Interviewer: The target is a 4Fe-4S Wbl-type domain-containing protein from Allocatelliglobosispora scoriae, and the binder is an antibody Fv, numbered sequentially along each chain.

Target: MTDLSHPTKPPFDLADPPEDPPEACVDPVMWATARELLAEHEPVDGVCESCETTYLPCAGRLLADGGLQTACGVTAPTEEFWTHLMRIKAKKKAG

Starting design: VH: QVQLVQSGAEVKKPGASVKVSCETSGYILTNFTASWVRQAPGHGLEWMGWIGMQRGRTNYAQKLQGRVTMTTDTSTSTAYMELRSLRSDDTAVYYCARQYVDPDIKEYWGQGTLVTVSS VL: DIQMTQSPSSVSASVGDRVTITCRASQGIFKTVAWFQHKPGKAPKLLIYAASTLQSGVPSRFSGSGSGTDFTLTISSLQPEDFATYYCQQGYSKYWTFGQGTRLEIK

Folding the sequences together gives this model.
């Protein structure tokens, strides 16, 4: 068992997060938003079509992972997180 | 265990073309891509592009647009990179790399192919 | 294209030293940075991806940090096999780019 004094671990499996928010979730809207990003950035044949990249995990997937953790209070949202969310959303609208 | 084996070294004249192959030995992976990276003597690594192995979707570095073609043969799990209209500054070692997630990222590289372009 | 600028261009160090290499992106790229080790005559080797995630089989003396534009690769206690050229790479945009490289030499 690793050191439990470090930041709170997510109340879900990061590799396979549940569809519905866990009971520990404090922001279900963020959870839903992060789940949408997960789905939009799921690779097909090794390619993330939304990011137009084979770099995995892609930026959108990393953002989704951050959003799931933020929704459960594991991390606080940062200005950088919001900046990239807006950039990803703007790119989708333009495409 | 997975290995990427590239075709052998080549010597070409300016204006010619070269086609480098990269064959996966071992298991055939169904959900992966192939990337191509080169390094000219005295220079750093330069990304050339990638190809999706299943559907052949390509993305080429802007600098090489129009001169490079990447293709695949899924029956042999082989990726190809063809560079046309060769110039002396295309002299480099050319690498292929493949990435697969299971459950961690796995990345495999070929041994490199030296292409020398000289008159 | 997103430029990745590494610093320093070269570093001379002794076995046991702590070495830090930095990489700056010309725009914010969140955490989409990988670090590679490249030795003459060998293929590049992935060390770190997603800015801080250590690739399987890579010794724990290697670590990565950063987000946004400023990224760092650290070797906590240099070993003889670590003398190589190190590259950062952004995977944020459609067109990937490498930093110019940092040559780590034995002193």

How does the antibody sit?

Designer: Every structure and outcome here is a prediction, with no measured affinity behind it. The heavy chain covers an acidic target loop: its R55 and R57 form salt bridges among target D45, E49 and E52, while its W50 rests on V47, T53 and T54. The light chain reaches from target Y55 to the helices, where its F30 lies against L62, L63, E80 and H84.

Interviewer: The first round pairs heavy-chain R57Q with light-chain G91N. The arginine bridges to target E49 and E52, and the glycine grazes T53 and Y55. Is that a gain or a loss?

Designer: A predicted gain, and it becomes the baseline. Q57 gives up the salt bridges and settles on target V47, while N91 packs against Y55. Heavy-chain W50 also reaches E52, though some light-chain backbone hydrogen bonds go. Filling the space beside Y55 may help, but the swaps come together, so neither can take the credit.

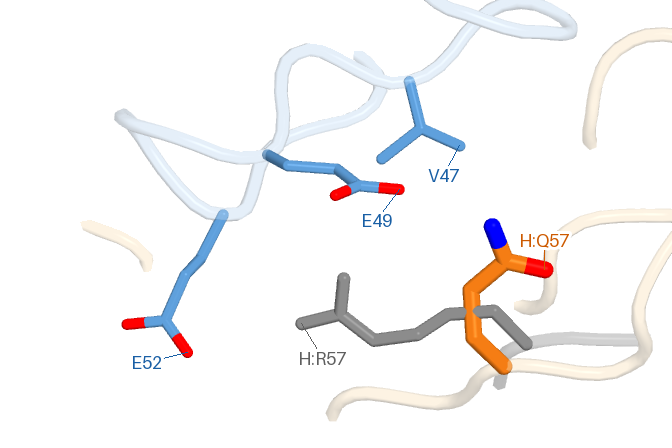
Heavy-chain R57Q near target V47, E49 and E52, with the old side chain gray, the new one orange and target residues blue. Throughout, dashed lines are the polar contacts of just the one model drawn; the text counts only contacts that most of the models share.

Interviewer: Next come heavy-chain T33A and light-chain K31R/S93K/K94L. T33 rests on target G46 and T54, K31 brushes L62, S93 has no lasting contact, and K94 pairs with E52. Stronger or weaker?

Designer: Much weaker in the prediction, with no reliable placement on the target. Leucine cannot form the salt bridge and alanine offers less packing surface, so either could contribute.

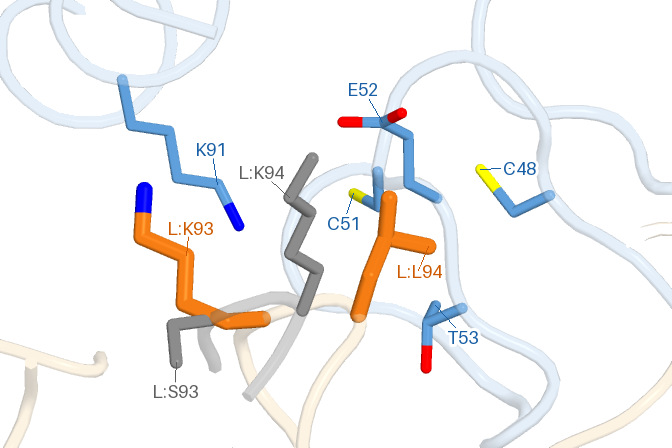
Light-chain K94L and S93K near target C51, E52 and T53.

Interviewer: Heavy-chain I105 lies against target L56, and heavy-chain E107 skims Y55. Which way does binding move with I105L/E107S?

Designer: Sharply downward, by prediction, and the pose becomes uncertain. Such modest contacts don't explain so large a drop. The swaps might disturb the shape of CDR-H3.

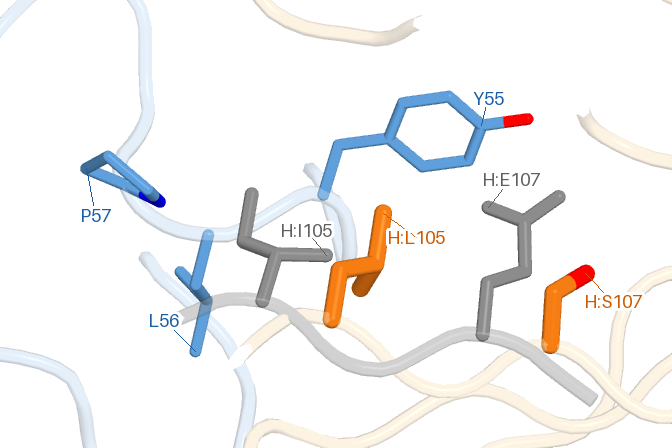
Heavy-chain I105L and E107S beside target Y55, L56 and P57.

Interviewer: Heavy-chain N59 just reaches target E52, and light-chain F30 covers L62, L63 and H84. Would heavy-chain N59R with light-chain F30S bind any differently?

Designer: Yes, it is expected to bind far more weakly, without a dependable pose. Serine probably leaves the hydrophobic helix surface uncovered, although the arginine may share the blame.

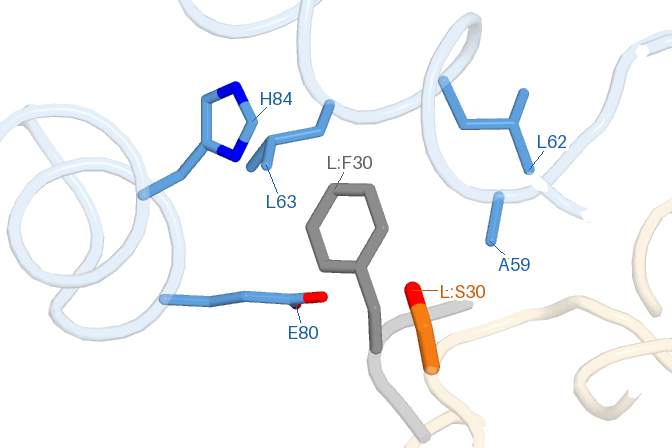
Light-chain F30S facing target L62, L63, E80 and H84.

Interviewer: Light-chain G28 grazes target R87, and light-chain N91 sits against Y55. True or false: G28L/N91I costs binding.

Designer: True, the predicted loss is large, and no convincing complex emerges. Leucine may restrict a turn that needs glycine's flexibility, or branched isoleucine may fit poorly beside Y55.

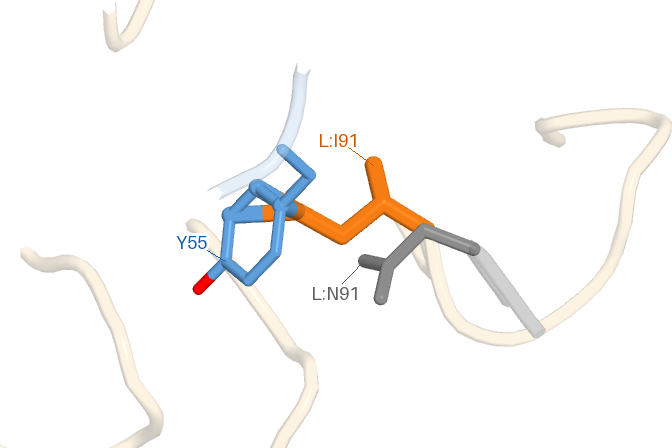
Light-chain N91I beside target Y55.

Interviewer: Take light-chain F30Y alone, where the phenylalanine contacts target L62, L63 and H84. Would it bind less well than the baseline?

Designer: No, it is predicted to bind better, and Y30 is carried forward. The ring stays on both leucines, now touches T78 and E80 in place of H84, and the residue makes a backbone hydrogen bond with E80. Tyrosine seems to suit a hydrophobic patch with a polar rim.

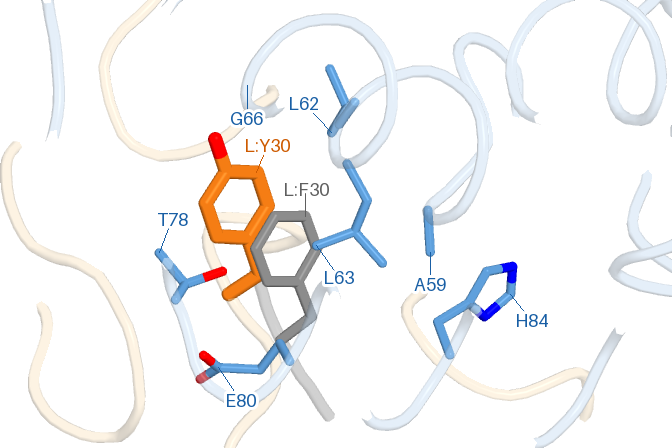
Light-chain F30Y among target L62, L63, T78, E80 and H84.

Interviewer: Now heavy-chain R55N/Q99V/V101L with light-chain N91Y. R55 bridges to target D45 and E49, Q99 touches Y55 and hydrogen-bonds to the L56 backbone, V101 meets L56, and N91 meets Y55. Gain or loss?

Designer: A predicted loss. N55 lets go of the target and V99 hardly reaches Y55, though L101 and Y91 both pack on it. The added packing apparently fails to repay the lost polar contacts and a looser hold around target D45 to V47.

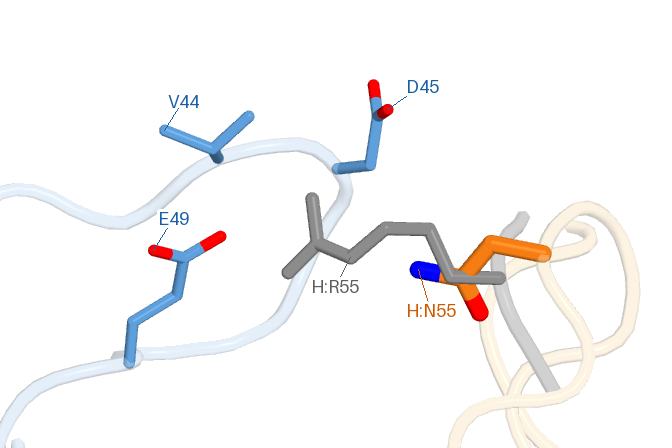
Heavy-chain R55N near target V44, D45 and E49.

Interviewer: What about heavy-chain F32S/Q99L? F32 makes no steady contact, and Q99 still holds target Y55 and the L56 backbone. Stronger or weaker?

Designer: Weaker, as modelled. S32 only brushes D45, and L99 loses touch with the target. Heavy-chain T33 gains a hydrogen bond to T54 but leaves G46. In this setting, little seems to replace what the glutamine provides.

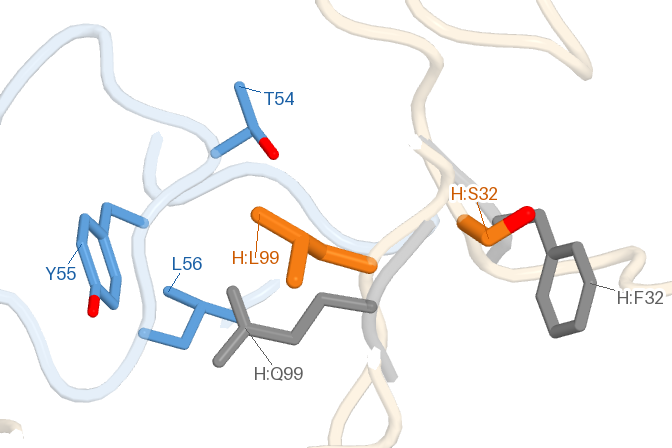
Heavy-chain Q99L and F32S, with target T54, Y55 and L56.

Interviewer: Light-chain T32 rests on target A59, and light-chain Q89 skims Y55. Where does binding go with T32D/Q89F?

Designer: Steeply downward in the prediction, leaving no trustworthy pose. Aspartate would put a charge against a nonpolar spot, and phenylalanine may crowd the junction between the antibody chains.

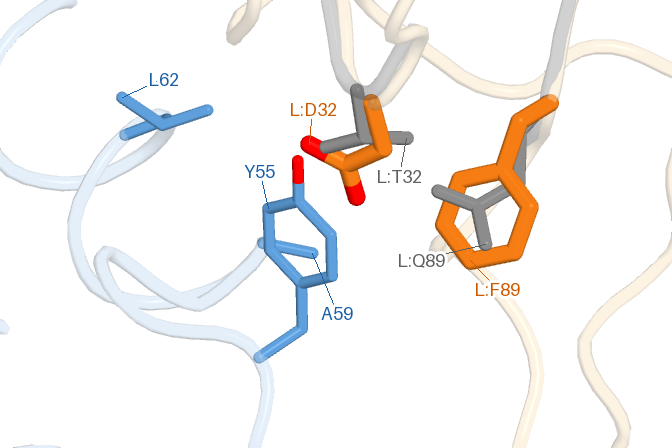
Light-chain T32D and Q89F near target Y55, A59 and L62.

Interviewer: This round combines heavy-chain I105S with light-chain I29M/K31S/Y92R. I105 contacts target P57, I29 and K31 graze E80 and L62 respectively, and Y92 lies on A59. Any difference from the baseline?

Designer: Yes, predicted binding is far weaker, and the antibody finds no settled position. Replacing the isoleucine at 105 and the tyrosine with more polar residues plausibly strips away packing, but no single cause can be picked out.

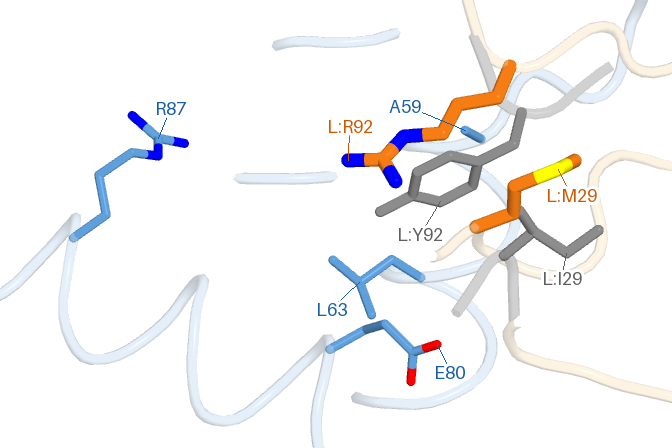
Light-chain Y92R and I29M near target A59, L63, E80 and R87.

Interviewer: In the light chain, I29 brushes target E80, Y30 spans L62, L63, T78 and E80, Y49 meets P57, and A50 meets L62. True or false: I29L/Y30S/Y49L/A50P costs binding.

Designer: True, and heavily, according to the prediction. The placement is unreliable. Losing the ring at 30 is again a suspect, and proline could also distort CDR-L2.

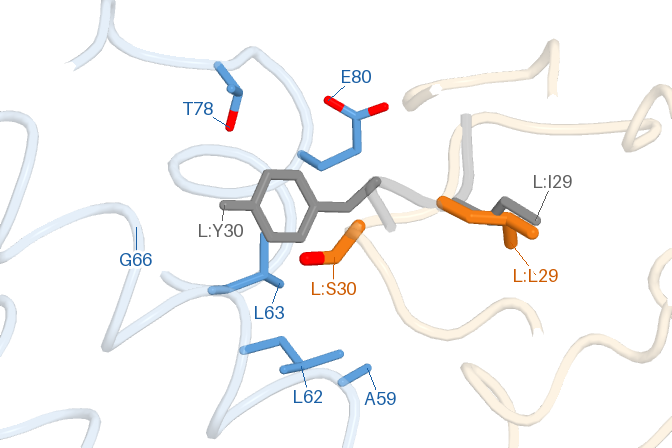
Light-chain Y30S and I29L near target L62, L63, T78 and E80.

Interviewer: Heavy-chain P103 has no lasting target contact. Would P103K bind less well?

Designer: No, about as well by prediction, so the baseline stays. Lysine doesn't engage the target either, and heavy-chain Q57 slips off V47. A charge with no partner in reach appears to add nothing.

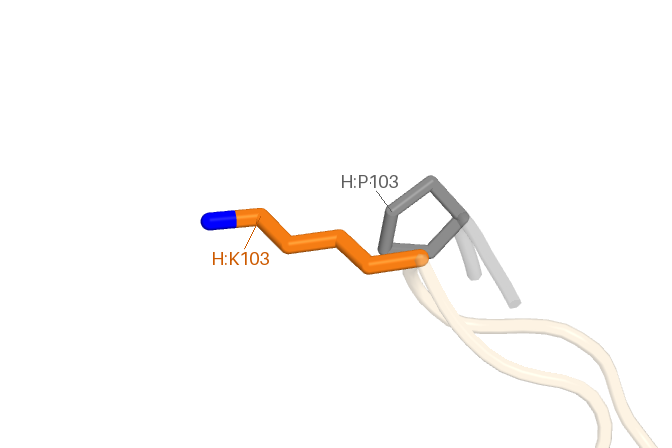
Heavy-chain P103K, with no target residue close enough to be drawn.

Interviewer: Consider heavy-chain N31K/W50Q/Q54H with light-chain Y30N. N31 and Q54 touch target D45, W50 covers V47 and E52 to T54, and Y30 sits on the leucine patch. Gain or loss?

Designer: A large predicted loss, with no credible pose. Broad aromatic contacts are removed on both chains at once, and the smaller amides probably cannot cover those surfaces.

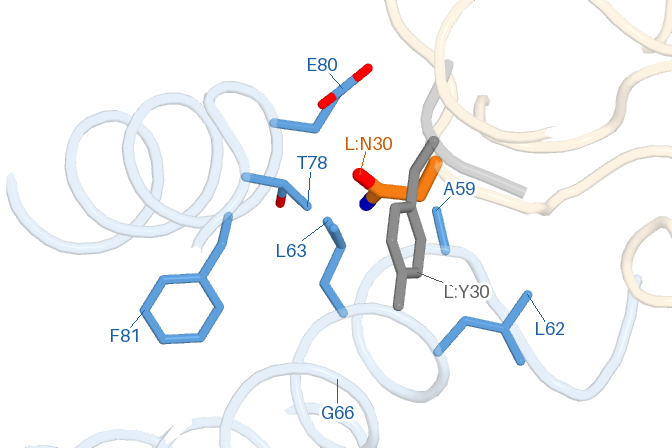
Light-chain Y30N facing target L62, L63, T78 and E80.

Interviewer: Suppose light-chain Y92R is made by itself, replacing the ring on target A59. Stronger or weaker?

Designer: The model says weaker, though less drastically than the earlier combination containing it. Arginine still packs on A59, while heavy-chain Q57 loses V47. A flexible, positive side chain may be a poor substitute for a flat ring, especially with target R87 nearby.

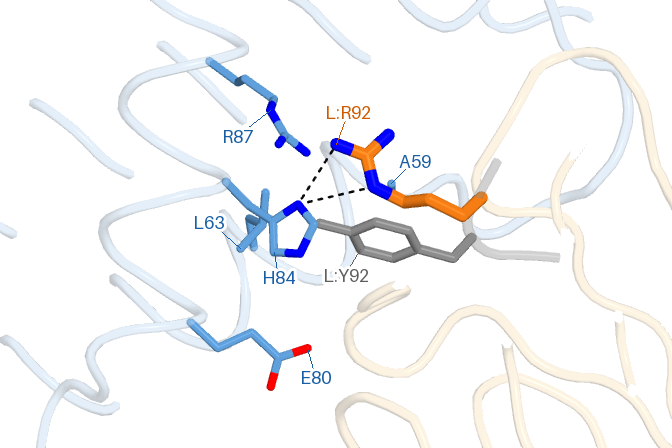
Light-chain Y92R near target A59, H84 and R87.

Interviewer: Light-chain Y49, in the framework, lies against target P57. Which direction does binding take with Y49R?

Designer: It is predicted to stay about flat, and the swap isn't kept. Arginine packs on Y55 instead, and heavy-chain I105 picks up L56. That looks like an even trade.

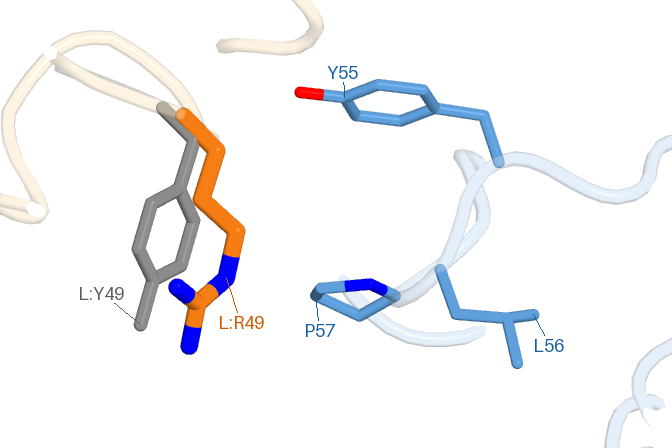
Light-chain Y49R beside target Y55, L56 and P57.

Interviewer: Heavy-chain N59 grazes target E52, and light-chain Y92 rests on A59. Would heavy-chain N59I with light-chain Y92H change anything?

Designer: Yes, binding is expected to weaken. I59 remains marginal, H92 only skims A59 and H84, and heavy-chain Q57 leaves V47. The smaller ring may fill the site less well, though it isn't tested alone.

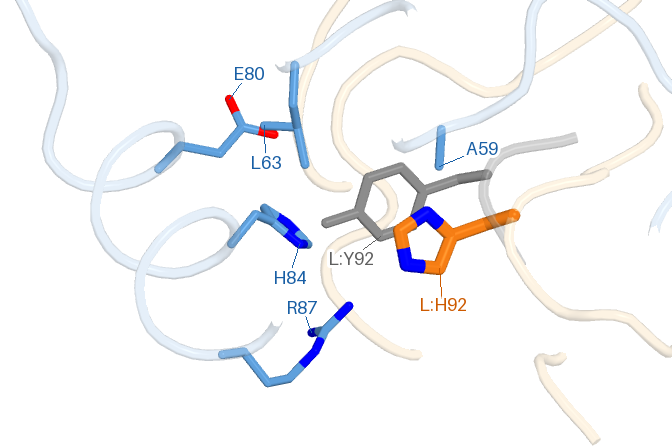
Light-chain Y92H near target A59, H84 and R87.

Interviewer: Now heavy-chain F32S/Q57K/Q99L with light-chain V33L. F32 and V33 have no steady contacts, Q57 sits on target V47, and Q99 holds Y55 and the L56 backbone. True or false: this costs binding.

Designer: False, it gains predicted binding and becomes the baseline. K57 forms a salt bridge with target E49, L99 packs on T54, S32 brushes D45 and G46, and L33 stays out of contact. Heavy-chain N31 gains hydrogen bonds to the D45 and G46 backbone, and Q54 a backbone one with D45. In exchange, heavy-chain R55 loses its bridge to D45, light-chain Y30 its bond to E80, and light-chain N91 its packing on Y55.

Since F32S/Q99L alone fares worse, Q57K, V33L or both seem to tip the balance. The salt bridge need not be the whole reason, because the starting arginine at 57 also reaches E49.

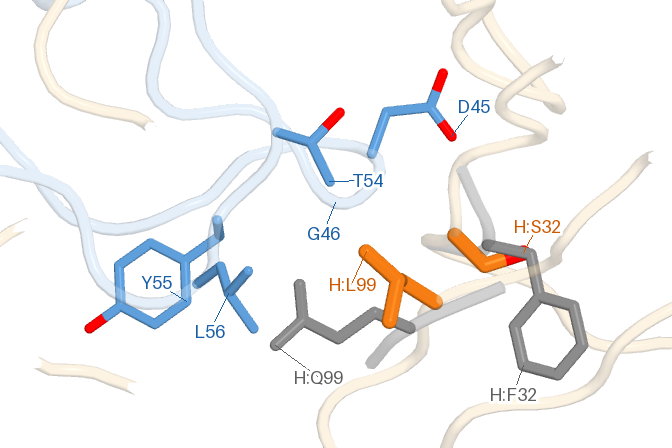
Heavy-chain Q99L and F32S near target D45, G46, T54, Y55 and L56.

Interviewer: Which design comes out best overall?

Designer: That one, carrying heavy-chain F32S/R57K/Q99L and light-chain F30Y/V33L/G91N. It is predicted to bind far better than the start, with moderate confidence in its interface.

Final design: VH: QVQLVQSGAEVKKPGASVKVSCETSGYILTNSTASWVRQAPGHGLEWMGWIGMQRGKTNYAQKLQGRVTMTTDTSTSTAYMELRSLRSDDTAVYYCARLYVDPDIKEYWGQGTLVTVSS VL: DIQMTQSPSSVSASVGDRVTITCRASQGIYKTLAWFQHKPGKAPKLLIYAASTLQSGVPSRFSGSGSGTDFTLTISSLQPEDFATYYCQQNYSKYWTFGQGTRLEIK

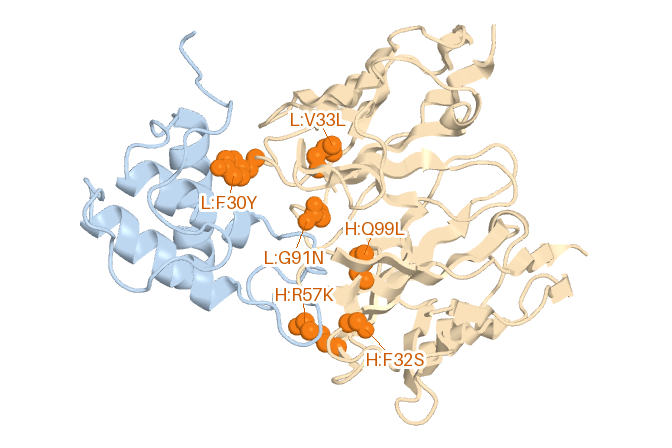
The whole final complex, with the target pale blue, the binder pale orange and side chains that differ from the start as orange spheres.

Interviewer: So what does this target want from a binder?

Designer: On the helices, the predictions favor aromatic rings. Light-chain Y30 covers target L62 and L63, and is the only swap that helps on its own. Light-chain Y92 lies on A59 and, in the final model, hydrogen-bonds to H84 and R87.

Along the acidic loop, they favor hydrogen-bonding groups around target D45 and G46, such as heavy-chain N31 and Q54, with positive charge placed where it has a partner: heavy-chain K57 at E49 and light-chain K94 at E52. Between these regions, heavy-chain W50, L99, V101 and I105 and light-chain W96 supply aromatic and aliphatic packing from target T53 to L56, while light-chain N91 hydrogen-bonds to the backbone of L56 and P57.

The predictions discourage arginine at light-chain 92. Less certainly, since these swaps come in groups, they discourage small polar residues at light-chain 30 or heavy-chain 50, a charge at light-chain 32, and changes to heavy-chain I105. They also suggest judging a swap in context, since a pair that loses alone can belong to a better design.